# Reading a binder's interface with a copper-binding protein

A proline sits at the start of a helix, flanked by leucines, with phenylalanines nearby and charged residues around the rim. This is the site on our target, a bacterial four-helix bundle copper-binding protein, that an 87-residue minibinder covers with its first, third and fourth helices. All structures and binding effects here are computed, not measured, and may be mistaken.

Target sequence: MKKNCWEHKNCGRQPGGAQEKQFGVCPAATEKRLHDTHGGTNAGRACWVIASTLCAGKTQGEFAKKFKNCLNNCDFYRLVKDAEKDCFILTPLLLKKLKDESASK

Starting binder: DKMIDEAIDAFIELTKEIIKKQPKSKKKSLKRLARRIEKRFRKLAKKAKKSDSEKTRRFLQDMFERIFAAFMQSVDPKSFLEFLLNN

Each mutant carries two substitutions in the binder and is compared with the running best, initially the starting design.

## Along the third helix

We begin with E54K and E65D. Binder Glu54 rests on target Lys85, while binder Glu65 lies against target Phe67, Phe88, Leu90 and Thr91 and hydrogen-bonds to Tyr77 and Thr91. Is this mutant predicted to attach better?

Result: No, less well. Asp65 keeps the hydrogen bonds but trades the old packing for target Leu71, and Lys54 only grazes target Asp86. The shorter aspartate may fill the space poorly, though either substitution could be responsible.

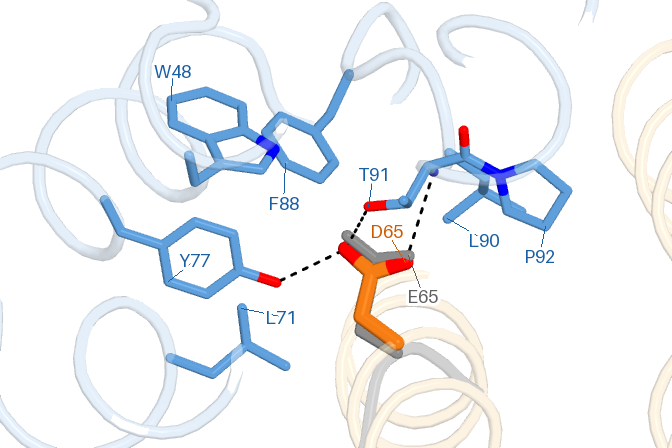
E65D near target Leu71, Tyr77 and Thr91, with the old side chain gray, the new one orange and target residues blue. Each close-up shows one of several predicted models, with close polar atoms joined by dashes; the text counts only contacts that most of the models share.

Next come R66N and L84M. Binder Arg66 hydrogen-bonds to target Asn72 and the Leu71 backbone, and binder Leu84 just brushes target Arg33, Leu95 and Leu98. Is this a predicted improvement or a regression?

Result: Neither; it performs on par. Asn66 loses the hydrogen bonds, while Met84 settles against target Leu95. The effects may cancel, or both may be small.

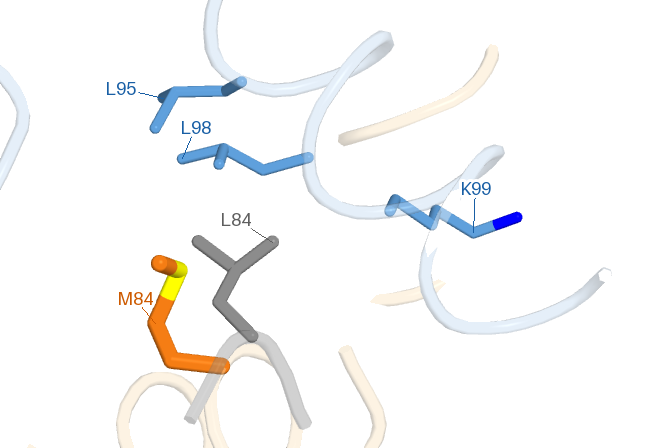
L84M beside target Leu95, Leu98 and Lys99.

Now take D62N and F64S. Binder Asp62 forms a salt bridge with target Lys81, and binder Phe64 covers target Leu90 and Pro92. Do these substitutions reduce the modelled affinity?

Result: Yes, it seems to decrease. Asn62 still hydrogen-bonds to target Lys81, but without a charge, and Ser64 makes no lasting contact. Uncovering a hydrophobic patch and losing an ion pair are both plausible costs.

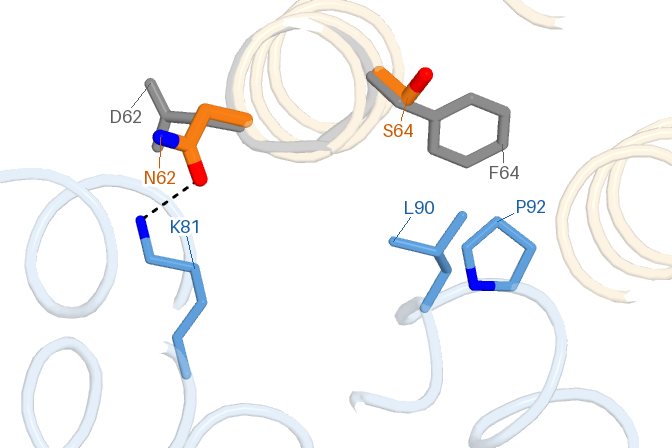
D62N and F64S with target Lys81, Leu90 and Pro92.

E54S changes the binder glutamate on target Lys85, and A69V enlarges an alanine touching target Phe67. In the prediction, is this a gain, a loss or a wash?

Result: A loss. Ser54 leaves the target. Val69 adds target Lys68 and Leu71, but binder Arg66 loses its hold on Leu71. Extra contacts at one position need not help the whole interface.

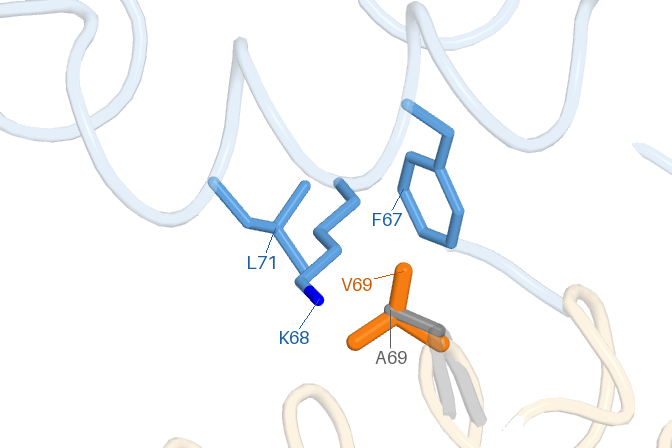
A69V beside target Phe67, Lys68 and Leu71.

## The lysines around the rim

Consider E17F and L81H. Binder Glu17 lies against target Lys99, and binder Leu81 has no steady partner on the target. Should we expect a boost in binding?

Result: Yes, a boost is predicted, and both substitutions enter the running best. Phe17 also lies against target Lys99, His81 stays out of contact, and binder Asn86 now reaches target Arg33. An aromatic ring may suit the lysine's hydrocarbon stem, although an indirect effect of His81 is possible.

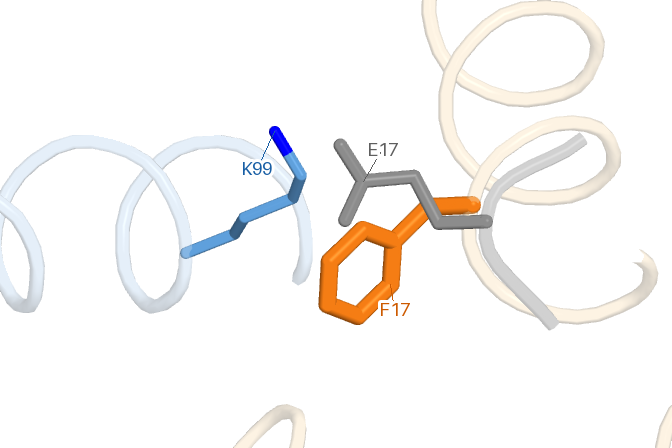
E17F beside target Lys99.

With L14Y and R58F, we replace a binder leucine on target Pro92 and Leu95 and an arginine on target Lys85. Does the model have the binder attaching better?

Result: No, less well. Phe58 spreads over target Arg78, Lys81 and Asp82, but Tyr14 has no stable contact. The larger, more polar tyrosine may not fit where leucine did, though its partner could share the blame.

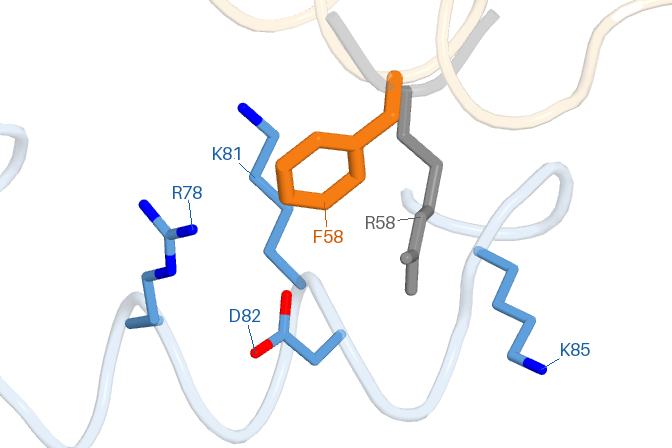
R58F among target Arg78, Lys81, Asp82 and Lys85.

E54R reverses the binder's charge beside target Lys85, and L85M alters a binder leucine with no steady target contact. Improvement or regression in predicted binding?

Result: Neither. Arg54 still rests on target Lys85 despite their like charges, and Met85 remains out of contact. This suggests that position 54 need not be negative.

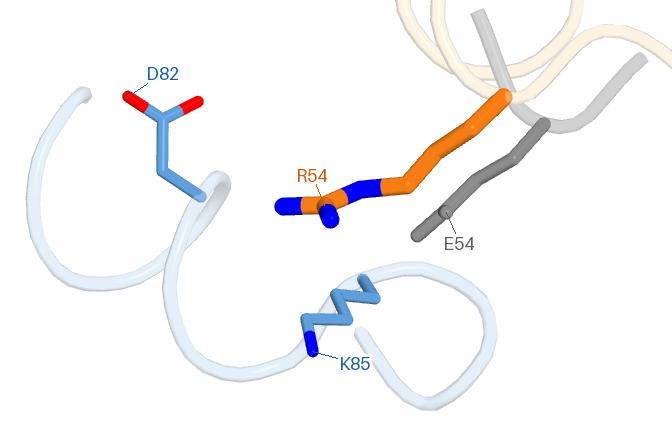
E54R near target Asp82 and Lys85.

## The hydrophobic patch and its borders

Now try F11L and L84M. Binder Phe11 only skims target Pro92, and binder Leu84 now touches target Leu98. Does the pair lower the computed affinity?

Result: Yes, it seems to fall. Leu11 still skims Pro92, and Met84 reaches both target Leu95 and Leu98, which hardly explains a decline. Since L84M appeared earlier in a neutral mutant, one guess is that Phe11 supports the binder's own fold.

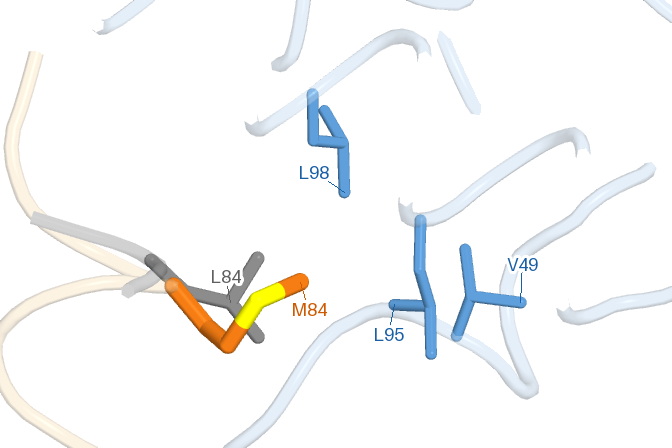
L84M with target Val49, Leu95 and Leu98.

A7N replaces a binder alanine on target Leu90 and Leu93, and R58D replaces the arginine on target Lys85. Is the forecast gain, loss or wash?

Result: A wash. Asn7 keeps both leucines, adds target Pro92 and hydrogen-bonds to the Leu93 backbone. Asp58 forms salt bridges with target Arg78 and Lys81 but sits close to the like-charged Asp82. Burying polar groups and crowding like charges could offset the new bonds.

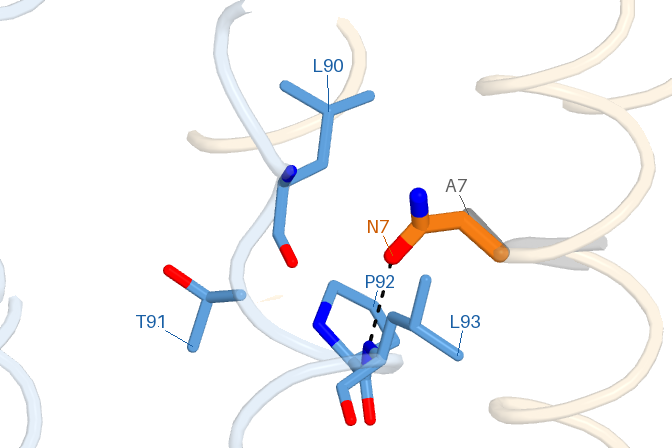
A7N against target Leu90, Thr91, Pro92 and Leu93.

Next are M3F and A69V. Binder Met3 lies along target Cys87, Phe88 and Ile89, and binder Ala69 touches target Phe67. Should we expect stronger binding?

Result: No, expect no change. Phe3 makes only glancing contacts, while Val69 meets target Phe67 and Lys68. Valine can apparently be accommodated here, which casts some suspicion on E54S in the earlier pairing.

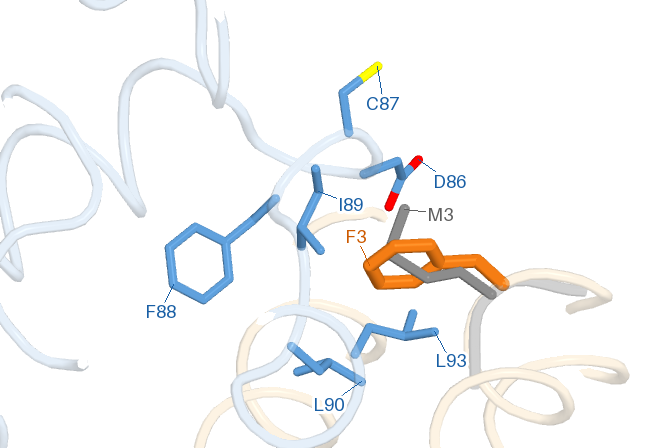
M3F beside the target loop from Asp86 to Leu90, and Leu93.

R58D now comes with E65Q. Binder Arg58 touches target Lys85; binder Glu65 contacts target Phe67, Leu90 and Thr91 and hydrogen-bonds to Tyr77 and Thr91. Is attachment predicted to improve?

Result: Yes, it attaches better in the model, and both substitutions join the running best. Asp58 again bridges to target Arg78 and Lys81, and binder Gln61 gains a hydrogen bond to Lys81. Gln65 keeps the hydrogen bonds while lying against target Leu71 and Leu90. Charge pairing at 58 and a neutral amide in hydrophobic surroundings at 65 could each help; this mutant cannot separate them.

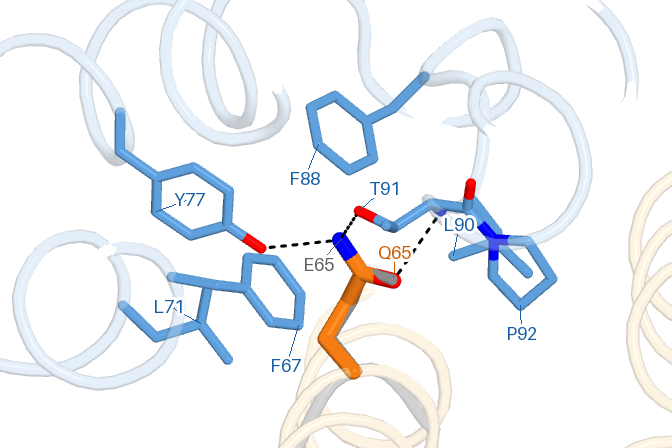
E65Q among target Phe67, Leu71, Tyr77, Leu90 and Thr91.

## Around the target's proline

What of A7P and F68G? Binder Ala7 sits on target Leu90 and Leu93, and binder Phe68 nestles among target Phe67, Thr91, Pro92 and Leu95. Would the prediction be an improvement or a regression?

Result: A large regression. Pro7 retains both leucines, but Gly68 loses all four partners. Removing the ring probably leaves a cavity, and both proline and glycine tend to destabilize helices, so the damage may have several sources.

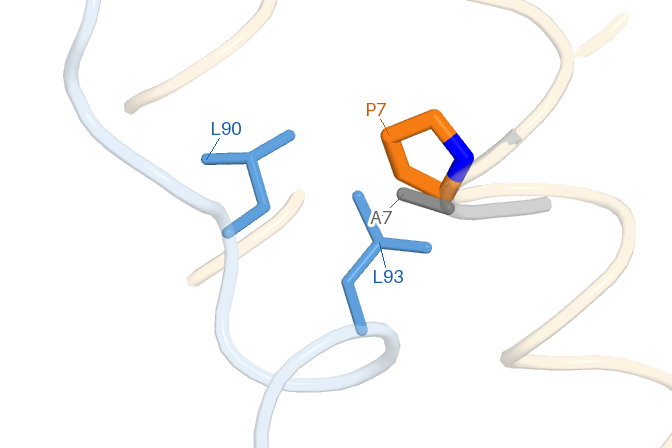
A7P beside target Leu90 and Leu93.

F17M and F64L exchange two binder rings for aliphatic side chains, the first on target Lys99 and the second on target Leu90 and Pro92. Does the predicted affinity drop?

Result: Yes, it seems to. Met17 loses hold of Lys99, and Leu64 scarcely reaches Leu90. Hydrophobicity alone appears insufficient at one or both positions, where a broad, flat face may matter.

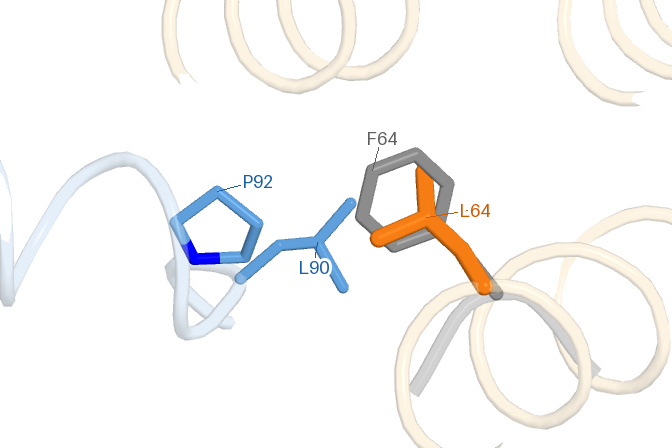
F64L near target Leu90 and Pro92.

## The edges of the patch

Take A69L and N86H. Binder Ala69 touches target Phe67, and binder Asn86 hydrogen-bonds through backbone atoms with target Arg33 and Ser102. Gain, loss or wash in the model?

Result: A wash. Leu69 adds target Lys68, but binder Gln73 loses target Ala64, and His86 merely brushes target Ser102. Greater bulk at 69 seems to shuffle contacts without clear benefit.

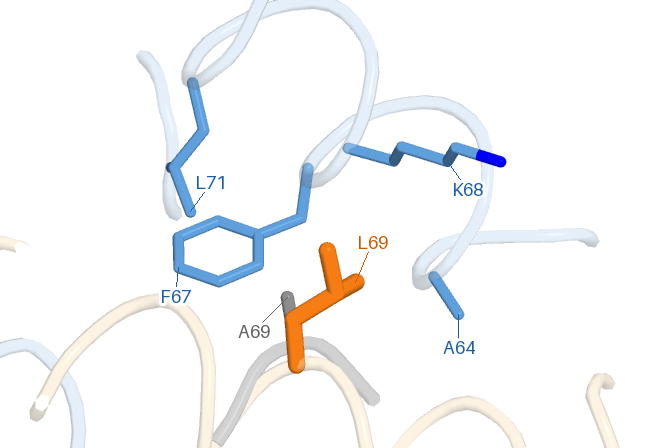
A69L among target Ala64, Phe67, Lys68 and Leu71.

Then consider Q61W and N86Q. Binder Gln61 touches target Leu90 and hydrogen-bonds to Lys81 and the Lys85 backbone, while binder Asn86 links to target Arg33 and Ser102. Should we expect binding to rise?

Result: No, expect a decline. Trp61 lies on target Phe88 and Leu90 but gives up both hydrogen bonds; Gln86 keeps only the bond to Arg33. Since a neutral mutant has already lost both bonds at 86, position 61 is the likelier cause.

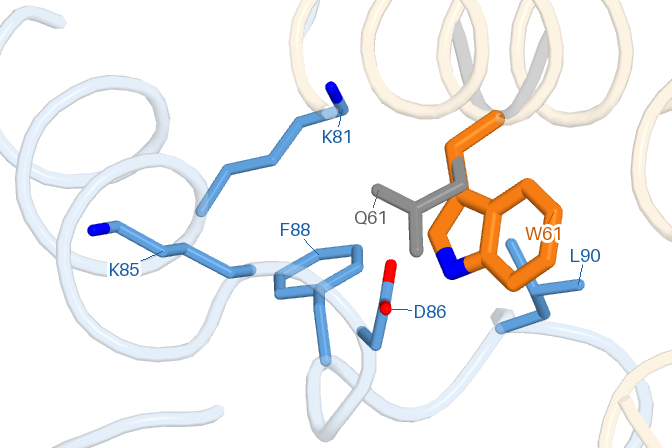
Q61W among target Lys81, Lys85, Asp86, Phe88 and Leu90.

E6M and F64H alter the binder glutamate on target Leu93 and the ring on target Leu90 and Pro92. Is the mutant computed to attach better?

Result: No, about as before. Both new residues keep the old partners. Histidine preserves packing that serine and leucine lose, suggesting that a flat ring is what counts at 64.

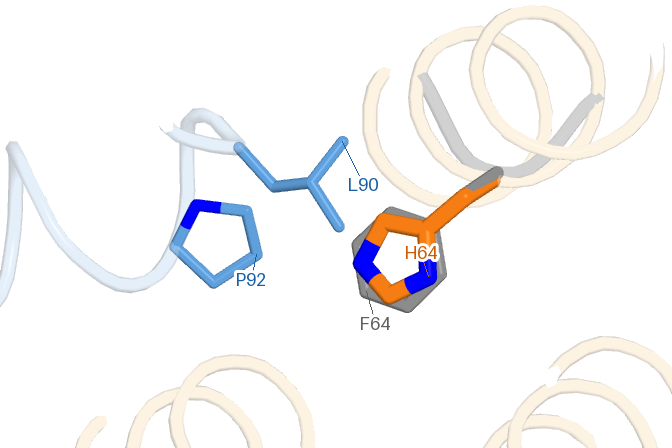
F64H against target Leu90 and Pro92.

## Polar contacts across the site

Now Q65E and R66Y. Binder Gln65 lies on target Leu71 and Leu90 and hydrogen-bonds to Tyr77 and Thr91, while binder Arg66 bonds to target Asn72. Is this predicted to be an improvement or a regression?

Result: Neither; it is on par. Glu65 keeps the hydrogen bonds, and Tyr66 exchanges the bond to Asn72 for contact with target Leu71. Unless tyrosine masks a cost, reach matters more than charge at 65, hinting that Asp58 contributed to the earlier gain.

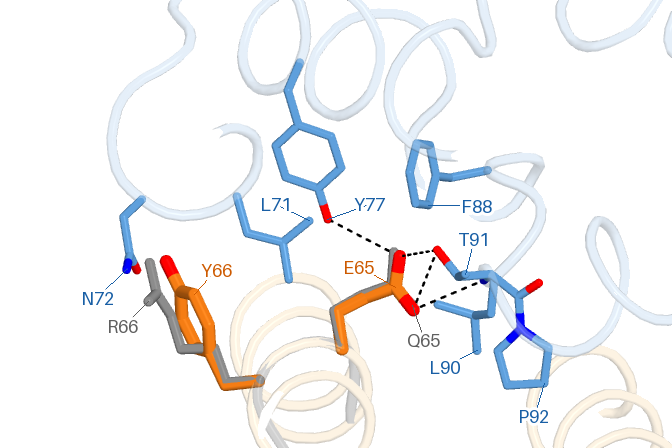
Q65E and R66Y near target Leu71, Asn72, Tyr77 and Thr91.

Consider E54L and N86H. Binder Glu54 now both rests on and forms a salt bridge with target Lys85, and binder Asn86 bonds to target Arg33 and Ser102. Do these substitutions reduce the expected affinity?

Result: No, it seems steady. Leu54 stays against Lys85 without the salt bridge, and His86 has no lasting contact. These polar links at the margin appear dispensable.

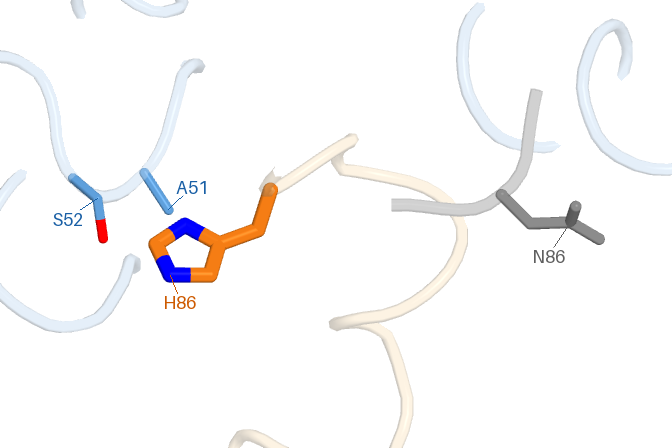
N86H near target Ala51 and Ser52, with the old binder laid onto the new pose.

## What this target wants

The best design carries E17F, L81H, R58D and E65Q. It is predicted to bind better than the start, with a confidently modelled interface.

Final binder: DKMIDEAIDAFIELTKFIIKKQPKSKKKSLKRLARRIEKRFRKLAKKAKKSDSEKTRDFLQDMFQRIFAAFMQSVDPKSFHEFLLNN

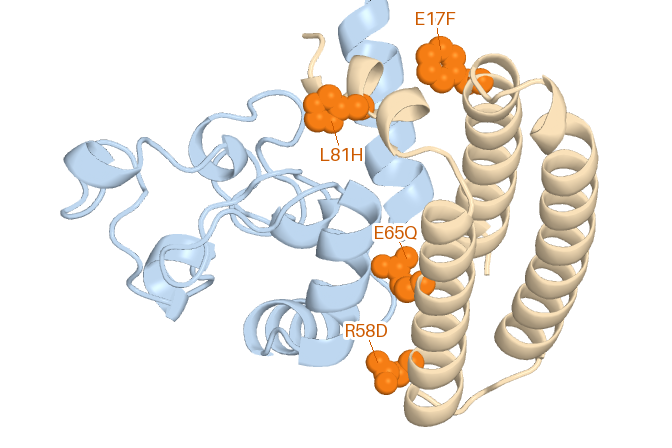
The final complex, with the target pale blue, the binder pale orange and side chains that differ from the start as orange spheres.

Because the substitutions come in pairs, the lessons for single positions are inferences. The predictions favor hydrophobic cover around target Leu90, Pro92 and Leu95: phenylalanine at binder position 68, a flat ring at 64 and leucine at 14, with Phe11 retained beside them. They also favor an aromatic ring at binder position 17, against target Lys99.

Among the binder's polar residues, they favor glutamine or glutamate at 65 to reach target Tyr77 and Thr91, glutamine at 61 to bond with target Lys81 and the Lys85 backbone, and aspartate at 58 facing target Arg78 and Lys81. Binder position 54 accepts varied chemistry in the mutants that keep it against target Lys85, and positions 6, 66 and 86 look tolerant.

The predictions argue against shrinking the central rings, placing proline or glycine within the contact helices, shortening the side chain at 65, and trading the hydrogen bonds at 61 for bulk.